Side-chain preferences of a minibinder against a PTS sugar transporter subunit IIA

The surface that the binder covers on its target, a PTS sugar transporter subunit IIA from an unclassified Paenibacillus, is formed by helices on either side of a stretch of loops, with nonpolar and charged side chains lying close together. The binder, 81 residues long, meets it mainly through its first and third helices. Every structure and outcome described here is computed, and nothing has been measured.

Target sequence: MDSELVFLRQNFTTKEEVISFLGQKIYAEGLIRSTEGFIGLVLEREQAAPTAYGNLVAIPHPIIPQSNQTVWAVCTLQQPIDWGDKPVQFICLLSIERNGKEPPAKMYKHLMELVDNSDIIQQILKCETYEEFSRIIVKYKLY

Starting binder sequence: QRLSRDEMAYIAMRFAERIIERLERRGHLTEEEAERIRSYLTDNFDELLREFSGRSLQRLKDMIFFAILDLIREMREERRQ

Structure prediction before any mutation:
Amino acid sequence: MDSELVFLRQNFTTKEEVISFLGQKIYAEGLIRSTEGFIGLVLEREQAAPTAYGNLVAIPHPIIPQSNQTVWAVCTLQQPIDWGDKPVQFICLLSIERNGKEPPAKMYKHLMELVDNSDIIQQILKCETYEEFSRIIVKYKLY
Amino acid sequence: QRLSRDEMAYIAMRFAERIIERLERRGHLTEEEAERIRSYLTDNFDELLREFSGRSLQRLKDMIFFAILDLIREMREERRQ
Repeated sequence: MDSELVFLRQNFTTKEEVISFLGQKIYAEGLIRSTEGFIGLVLEREQAAPTAYGNLVAIPHPIIPQSNQTVWAVCTLQQPIDWGDKPVQFICLLSIERNGKEPPAKMYKHLMELVDNSDIIQQILKCETYEEFSRIIVKYKLY
Repeated sequence: QRLSRDEMAYIAMRFAERIIERLERRGHLTEEEAERIRSYLTDNFDELLREFSGRSLQRLKDMIFFAILDLIREMREERRQ
């Protein structure tokens, strides 16, 4: 997990703020060619159905793969926000490699196992540093 | 609330159609590719539903979405051959 893509205990108040912020960070890491293009694809997917999955987790992703590498960009919030149909506080924005060798569904399956474990989610929400977050990710093999 | 197999199929296939139509509109799918995806989902829905069993409707929608992405990747791999 890239420490430049992990942002803990932030104060965003809307879904669009979070997606825009994380999209800008993914762009800054050289993973996409257009911040606005990528954000547009993520918002298009959200319009089909919100990507909130319970236990305060959202996993937004583009409606079609657009990046040069599959990574997670992570944001936790100090307070839950509305994600269309459920509150969320842990956002894992998935950047999906265009023409990637691996099926996207495999990566998504690991995230879904995380979503089912509210105890792990609560531990993640308490993290104040990347080192704390990284220890949980490694301990539970969530990457 | 409890949903029947037919109700789940209806909801899942309507969601799949929303995704396919959006991808076509944006130029990410050809008409032929879109029809191949529709056929695959129709022919394999019971298999996909077995994997879903006992989970939320949002999870069923996401399984469908990522199945669509896998199919797009596979069709594009075929063309590179």

Each trial applies substitutions to the working design, the best binder so far, and is compared with it. Substituted residues always belong to the binder.

When F15->L/I19->V/R25->Q is modeled, the complex is strongly destabilized. All three positions lie in helix 1. Binder F15 rests against target R45, A48 and A49, whereas leucine only grazes A48. V19 still reaches target I63, and Q25 gives up a faint contact with target E44. Hydrogen bonds from binder R18, R22 and R80 also disappear. The smaller side chains may seat the helix less well, though their effects cannot be separated.

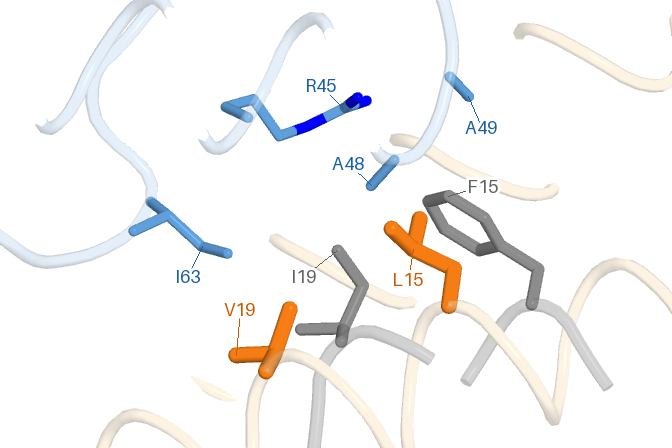
F15->L/I19->V near target R45, A48, A49 and I63, with old side chains in gray, new ones in orange and target residues in blue. Only one of the repeated predictions is pictured each time, with dashes for its possible hydrogen bonds; the text follows the consensus of the predictions, so the two can differ.

The mutant I19->L/L23->A/D70->T has greatly diminished predicted binding. In helix 1, binder I19 lies against target I63, and L23 against both I63 and I64; D70 in helix 3 only skims target P103 to A105. The variant cannot be placed reliably, so its contacts are unknown. Poorer cover of the two isoleucines is a plausible cause.

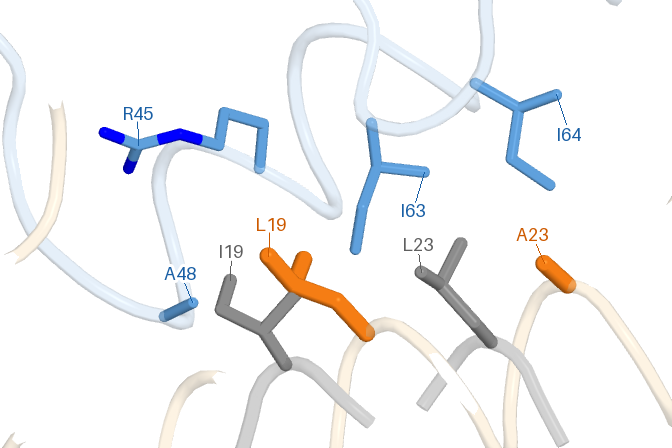
I19->L/L23->A with target R45, A48, I63 and I64.

With L23->E alone, predicted binding falls steeply. Again no dependable binding position emerges. Glutamate would bring a charge to target I63 and I64, whose hydrocarbon side chains cannot repay the cost of stripping away its water.

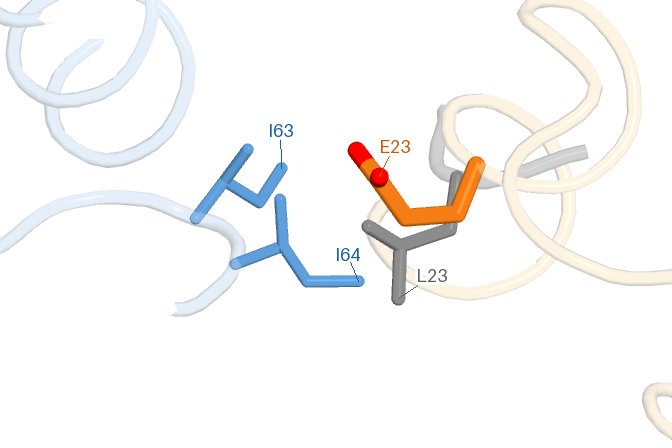
L23->E beside target I63 and I64, with the variant laid onto the earlier design's pose.

The I19->V/L23->F variant shows sharply reduced binding in the model, and its placement is uncertain. Both residues facing target I63 remain nonpolar, but one shrinks while the other becomes a rigid ring. This suggests that shape matters here as well as hydrophobicity.

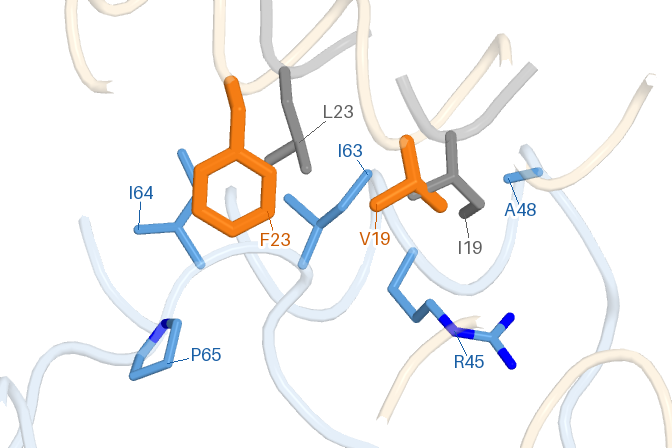
I19->V/L23->F with target R45, A48, I63, I64 and P65.

F15->L/R22->Y/I72->V is predicted to be affinity-reducing. Binder R22, in helix 1, forms a salt bridge with target E44 and a hydrogen bond with Q47; the uncharged tyrosine touches only I63. L15 makes no lasting contact, and V72 in helix 3 brushes target I64 as isoleucine does. Binder H28 gains a hydrogen bond to target E44, but I19 and L23 lose isoleucine contacts, which suggests that helix 1 has shifted.

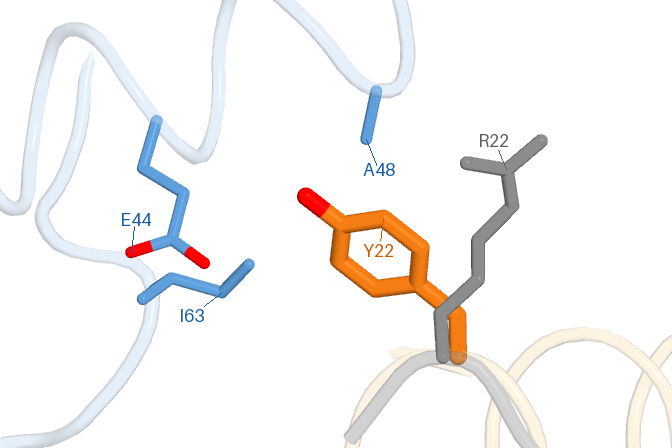
R22->Y near target E44, A48 and I63, with the old binder laid onto the new pose.

According to the structural model, L23->F by itself decreases binding. The ring keeps contact with target I64 but loses I63, while binder R22 leaves target Q47 and R26 moves toward I64. Phenylalanine seems to fit less well than leucine. The loss is milder than with I19->V/L23->F, implying that valine at 19 adds a cost in that pairing.

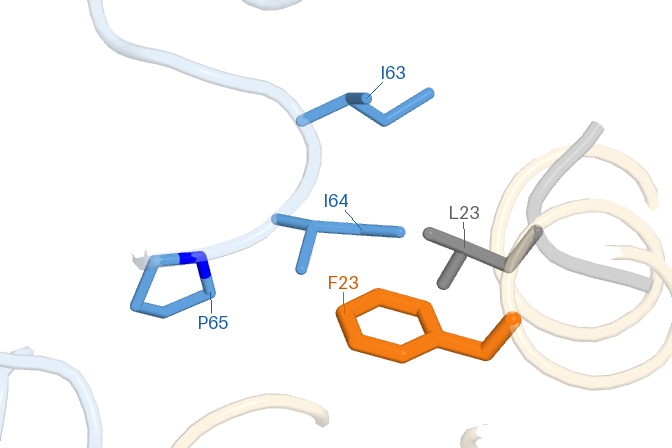
L23->F with target I63, I64 and P65.

When R18->L is modeled, the stability of the complex is essentially unaffected. This helix 1 position trades a hydrogen bond to the backbone of target A48 for nonpolar contact with the same residue, and binder R80 loses its bond to target N99. Neither bond appears essential. With no clear gain, the working design keeps arginine.

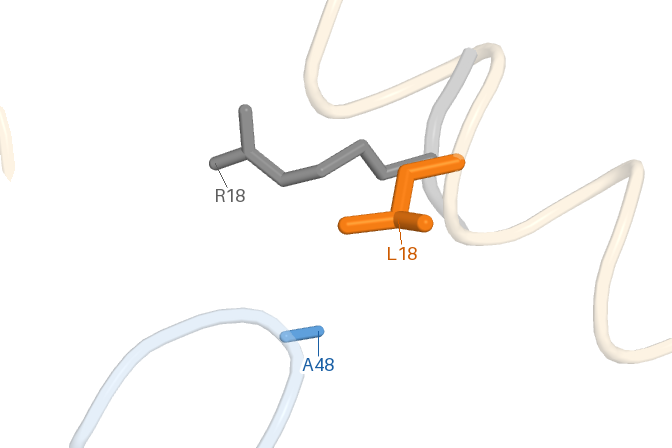
R18->L next to target A48.

For the mutant L23->D, predicted binding is severely diminished, and the model finds no trustworthy arrangement of the complex. Like glutamate, aspartate would replace leucine's contact with target I63 and I64 with an unpaired charge, and it is also a poor helix former.

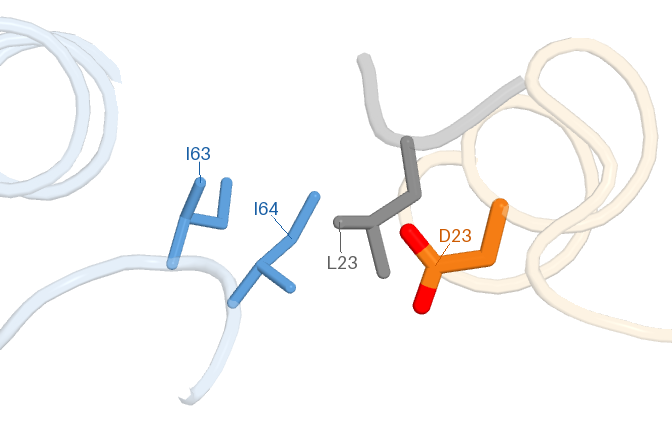
L23->D beside target I63 and I64.

With F15->E/F65->H, predicted binding goes down. Binder F65, in helix 3, lies against target R45, H61 and I63. Histidine retains a ring while adding hydrogen bonds to R45, H61 and the I63 backbone. E15, however, loses phenylalanine's hold on the target, and binder R18, I19 and R22 shed contacts too. The damage appears to center on helix 1, although the pair does not isolate either substitution.

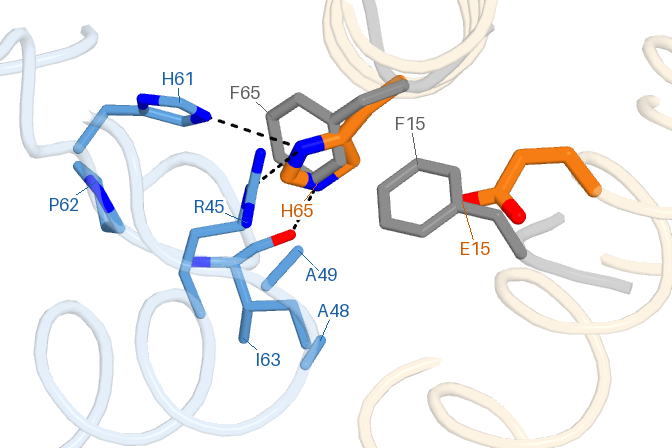
F15->E/F65->H among target R45, A48, A49, H61, P62 and I63.

The L23->M/R25->K/F66->S variant shows reduced binding in the prediction. M23 preserves contact with target I63 and I64, and K25 loses only a marginal contact with E44. The larger change is in helix 3, where binder F66 fills the space among target H61, L94, P104, A105 and Y108, and serine reaches only A105. Binder D62 also lets go of target Y108. Emptying this largely nonpolar pocket is the likeliest explanation.

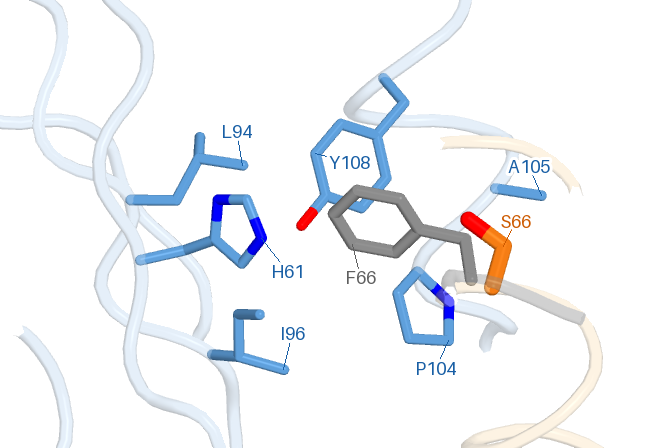
F66->S with target H61, L94, I96, P104, A105 and Y108.

H28->Y is predicted to be affinity-enhancing, and the variant becomes the working design. The residue sits in the loop after helix 1 and touches target I64 both before and after the change. Tyrosine's larger, more hydrophobic ring probably covers the isoleucine better. Binder F66 also gains contact with target I96.

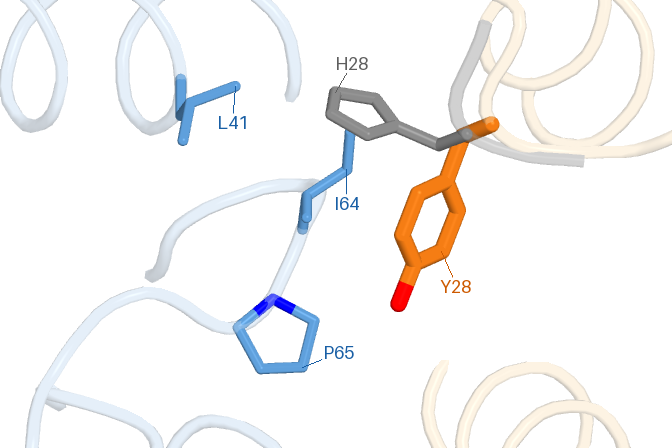
H28->Y near target L41, I64 and P65.

According to the structural model, S56->N/F65->H increases binding, and both substitutions are carried forward. In the loop before helix 3, serine has no persistent partner, whereas asparagine hydrogen-bonds to the backbone of target Y53. H65 stays against target R45 and I63 and bonds to H61 and the I63 backbone, so it seems suited to a site that is partly polar. Binder D62 also bonds to target H61, while L69 loses P104. The credit belongs to the pair, but the result points to E15 as the liability in F15->E/F65->H.

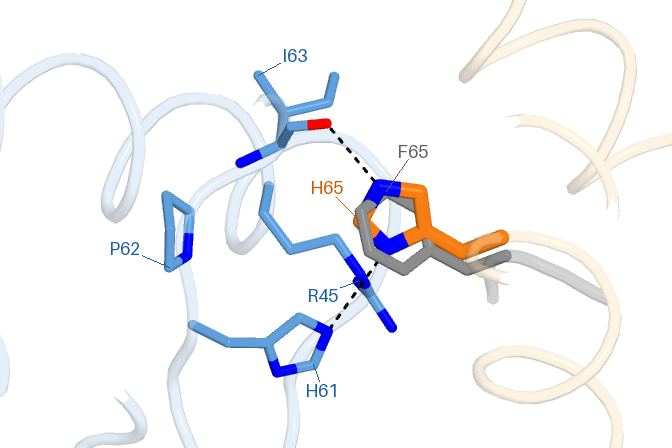
F65->H with target R45, H61, P62 and I63.

When L23->M/R59->L is modeled, the complex is about as stable as before, and neither substitution is kept. M23 touches target I63 but no longer I64. In helix 3, L59 preserves arginine's contact with target M112 but cannot form its salt bridge with D116. Unless the effects offset each other, that bridge is dispensable here and methionine is an acceptable stand-in at 23.

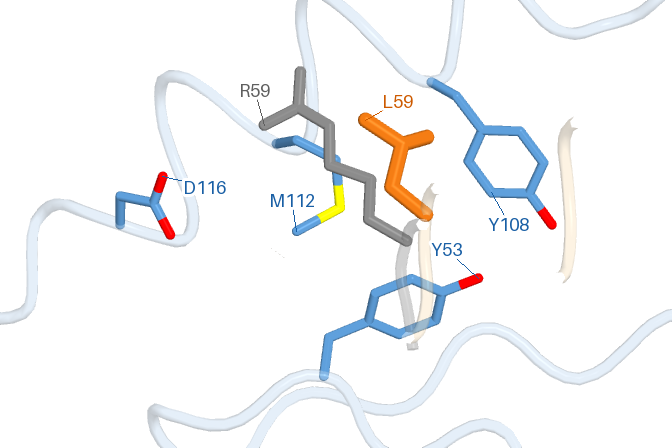
R59->L near target Y53, Y108, M112 and D116.

The mutant F15->L/H65->R has greatly diminished predicted binding. L15 again fails to hold the target. R65 loses histidine's hydrogen bonds and only grazes target H61 and I63; its length and positive charge may be unwelcome near target R45. Binder R18, I19 and R22 lose contacts, and new ones from Y28 and D70 evidently do not compensate.

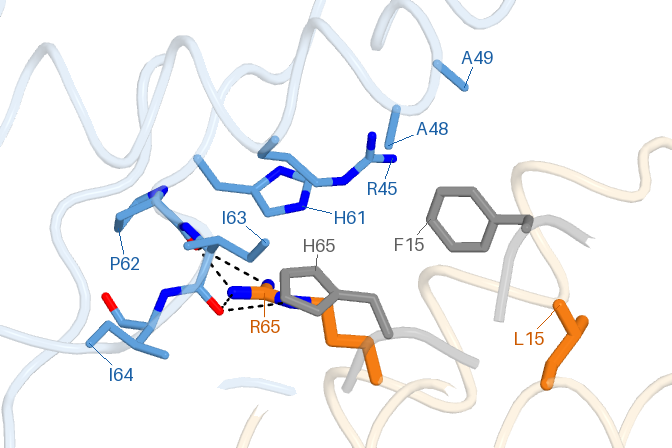
F15->L/H65->R with target R45, A48, A49 and H61 to I64.

With R73->Q, predicted binding stays about level, and the working design is unchanged. Arginine, late in helix 3, skims target G100, K101 and P103, and glutamine skims only G100. Such light contact probably leaves little to lose.

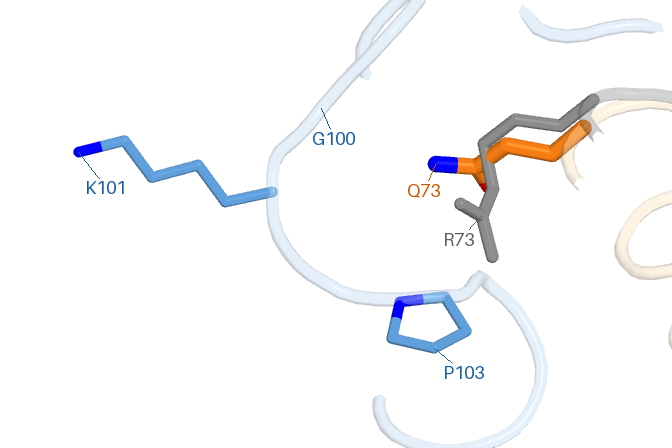
R73->Q beside target G100, K101 and P103.

The E21->R/D62->G/I72->R variant shows improved binding in the model and becomes the working design. Position 21, in helix 1, stays clear of the target, while R72 gains contact with target I64. In helix 3, glycine gives up D62's salt bridge with target R45 and its hydrogen bonds to Y53, H61 and Y108. Meanwhile binder Q58 settles against target P50, R59 bonds to the Y53 backbone and Y28 reaches Q66. Removing a partly buried charge may let the helix sit closer, but the contacts do not fully explain the gain, and no substitution is tested alone.

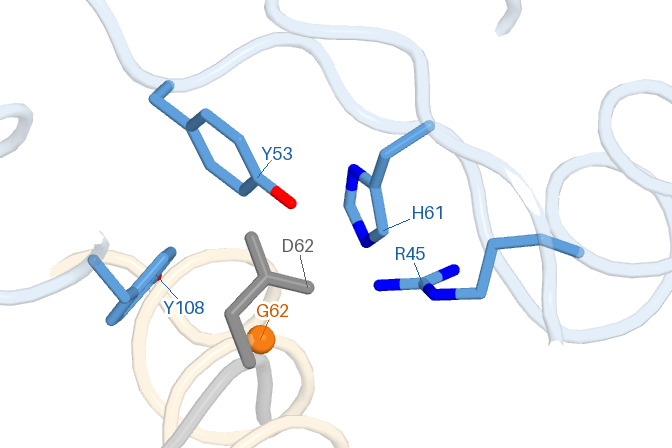
D62->G with target R45, Y53, H61 and Y108.

R25->L/L69->K is predicted to be strongly affinity-reducing, with no reliable placement of the binder. R25 has no regular partner on the target, whereas L69 in helix 3 nestles against target I64, P65 and P104. A lysine charge among these nonpolar residues is the more probable cause.

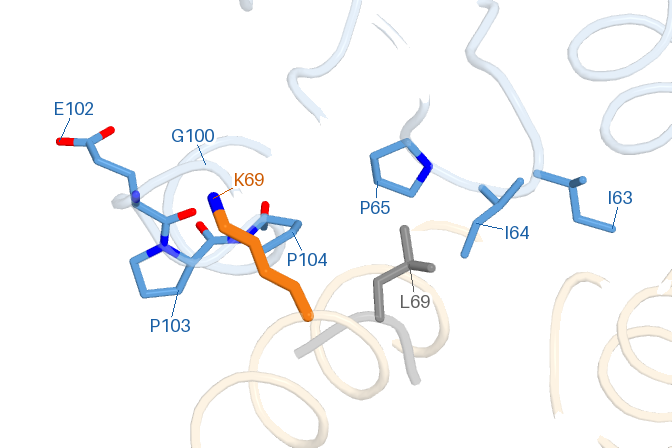
L69->K near target I63, I64, P65 and P104, with the variant laid onto the earlier design's pose.

According to the structural model, Q58->Y/R59->I/L69->Q greatly decreases binding. Y58 touches target Y53 and K86 but loses P50 and glutamine's hydrogen bond to D85. I59 keeps only target M112, giving up Y53, Y108 and D116. Q69 bonds to the target I63 backbone and retains P65, but leaves I64 and P104, and binder D70 detaches from A105. The blame cannot be divided, though the result again fits a preference for a nonpolar residue at 69.

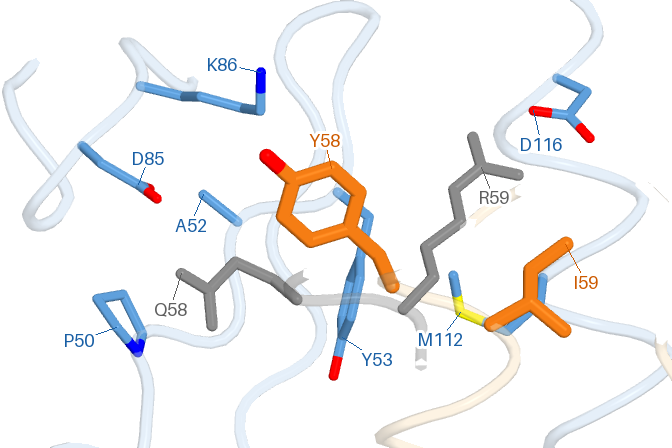
Q58->Y/R59->I with target P50, A52, Y53, D85, K86, M112 and D116.

The best design overall therefore carries E21->R/H28->Y/S56->N/D62->G/F65->H/I72->R. Its interface is modeled with confidence, and its predicted binding is far better than that of the starting binder.

Final binder sequence: QRLSRDEMAYIAMRFAERIIRRLERRGYLTEEEAERIRSYLTDNFDELLREFSGRNLQRLKGMIHFAILDLRREMREERRQ

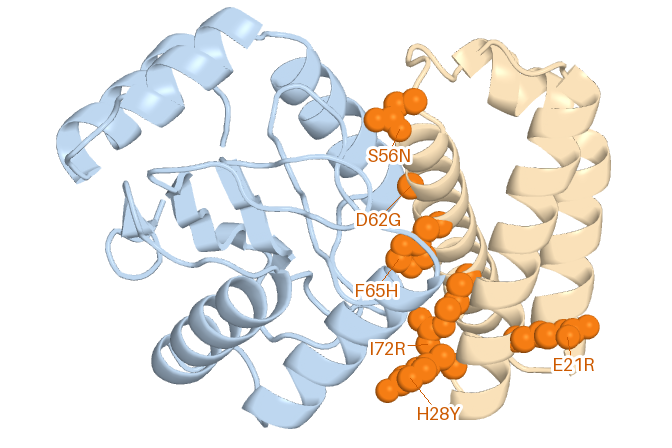
The final complex, with the target in pale blue, the binder in pale orange and side chains that differ from the start as orange spheres.

For this target, the predictions favor close nonpolar cover of I63 and I64, supplied by binder I19, L23, Y28 and L69. They also favor phenylalanine at binder 15, against target R45, A48 and A49, and at 66, in the pocket beside target P104 and Y108, although both are changed only alongside other residues. Polar groups appear useful where they find partners: binder R22 and R26 near target E44, H65 at target R45 and H61, and N56 and Q58 at target K86 and D85. Glycine at binder 62 and arginine at 72 belong to a favored combination, while 18, 73 and probably 59 tolerate some change. The predictions argue against acidic or aromatic residues at binder 23, and, less directly, against smaller side chains at 15, 19 and 66, arginine at 65, and polar or charged residues at 69.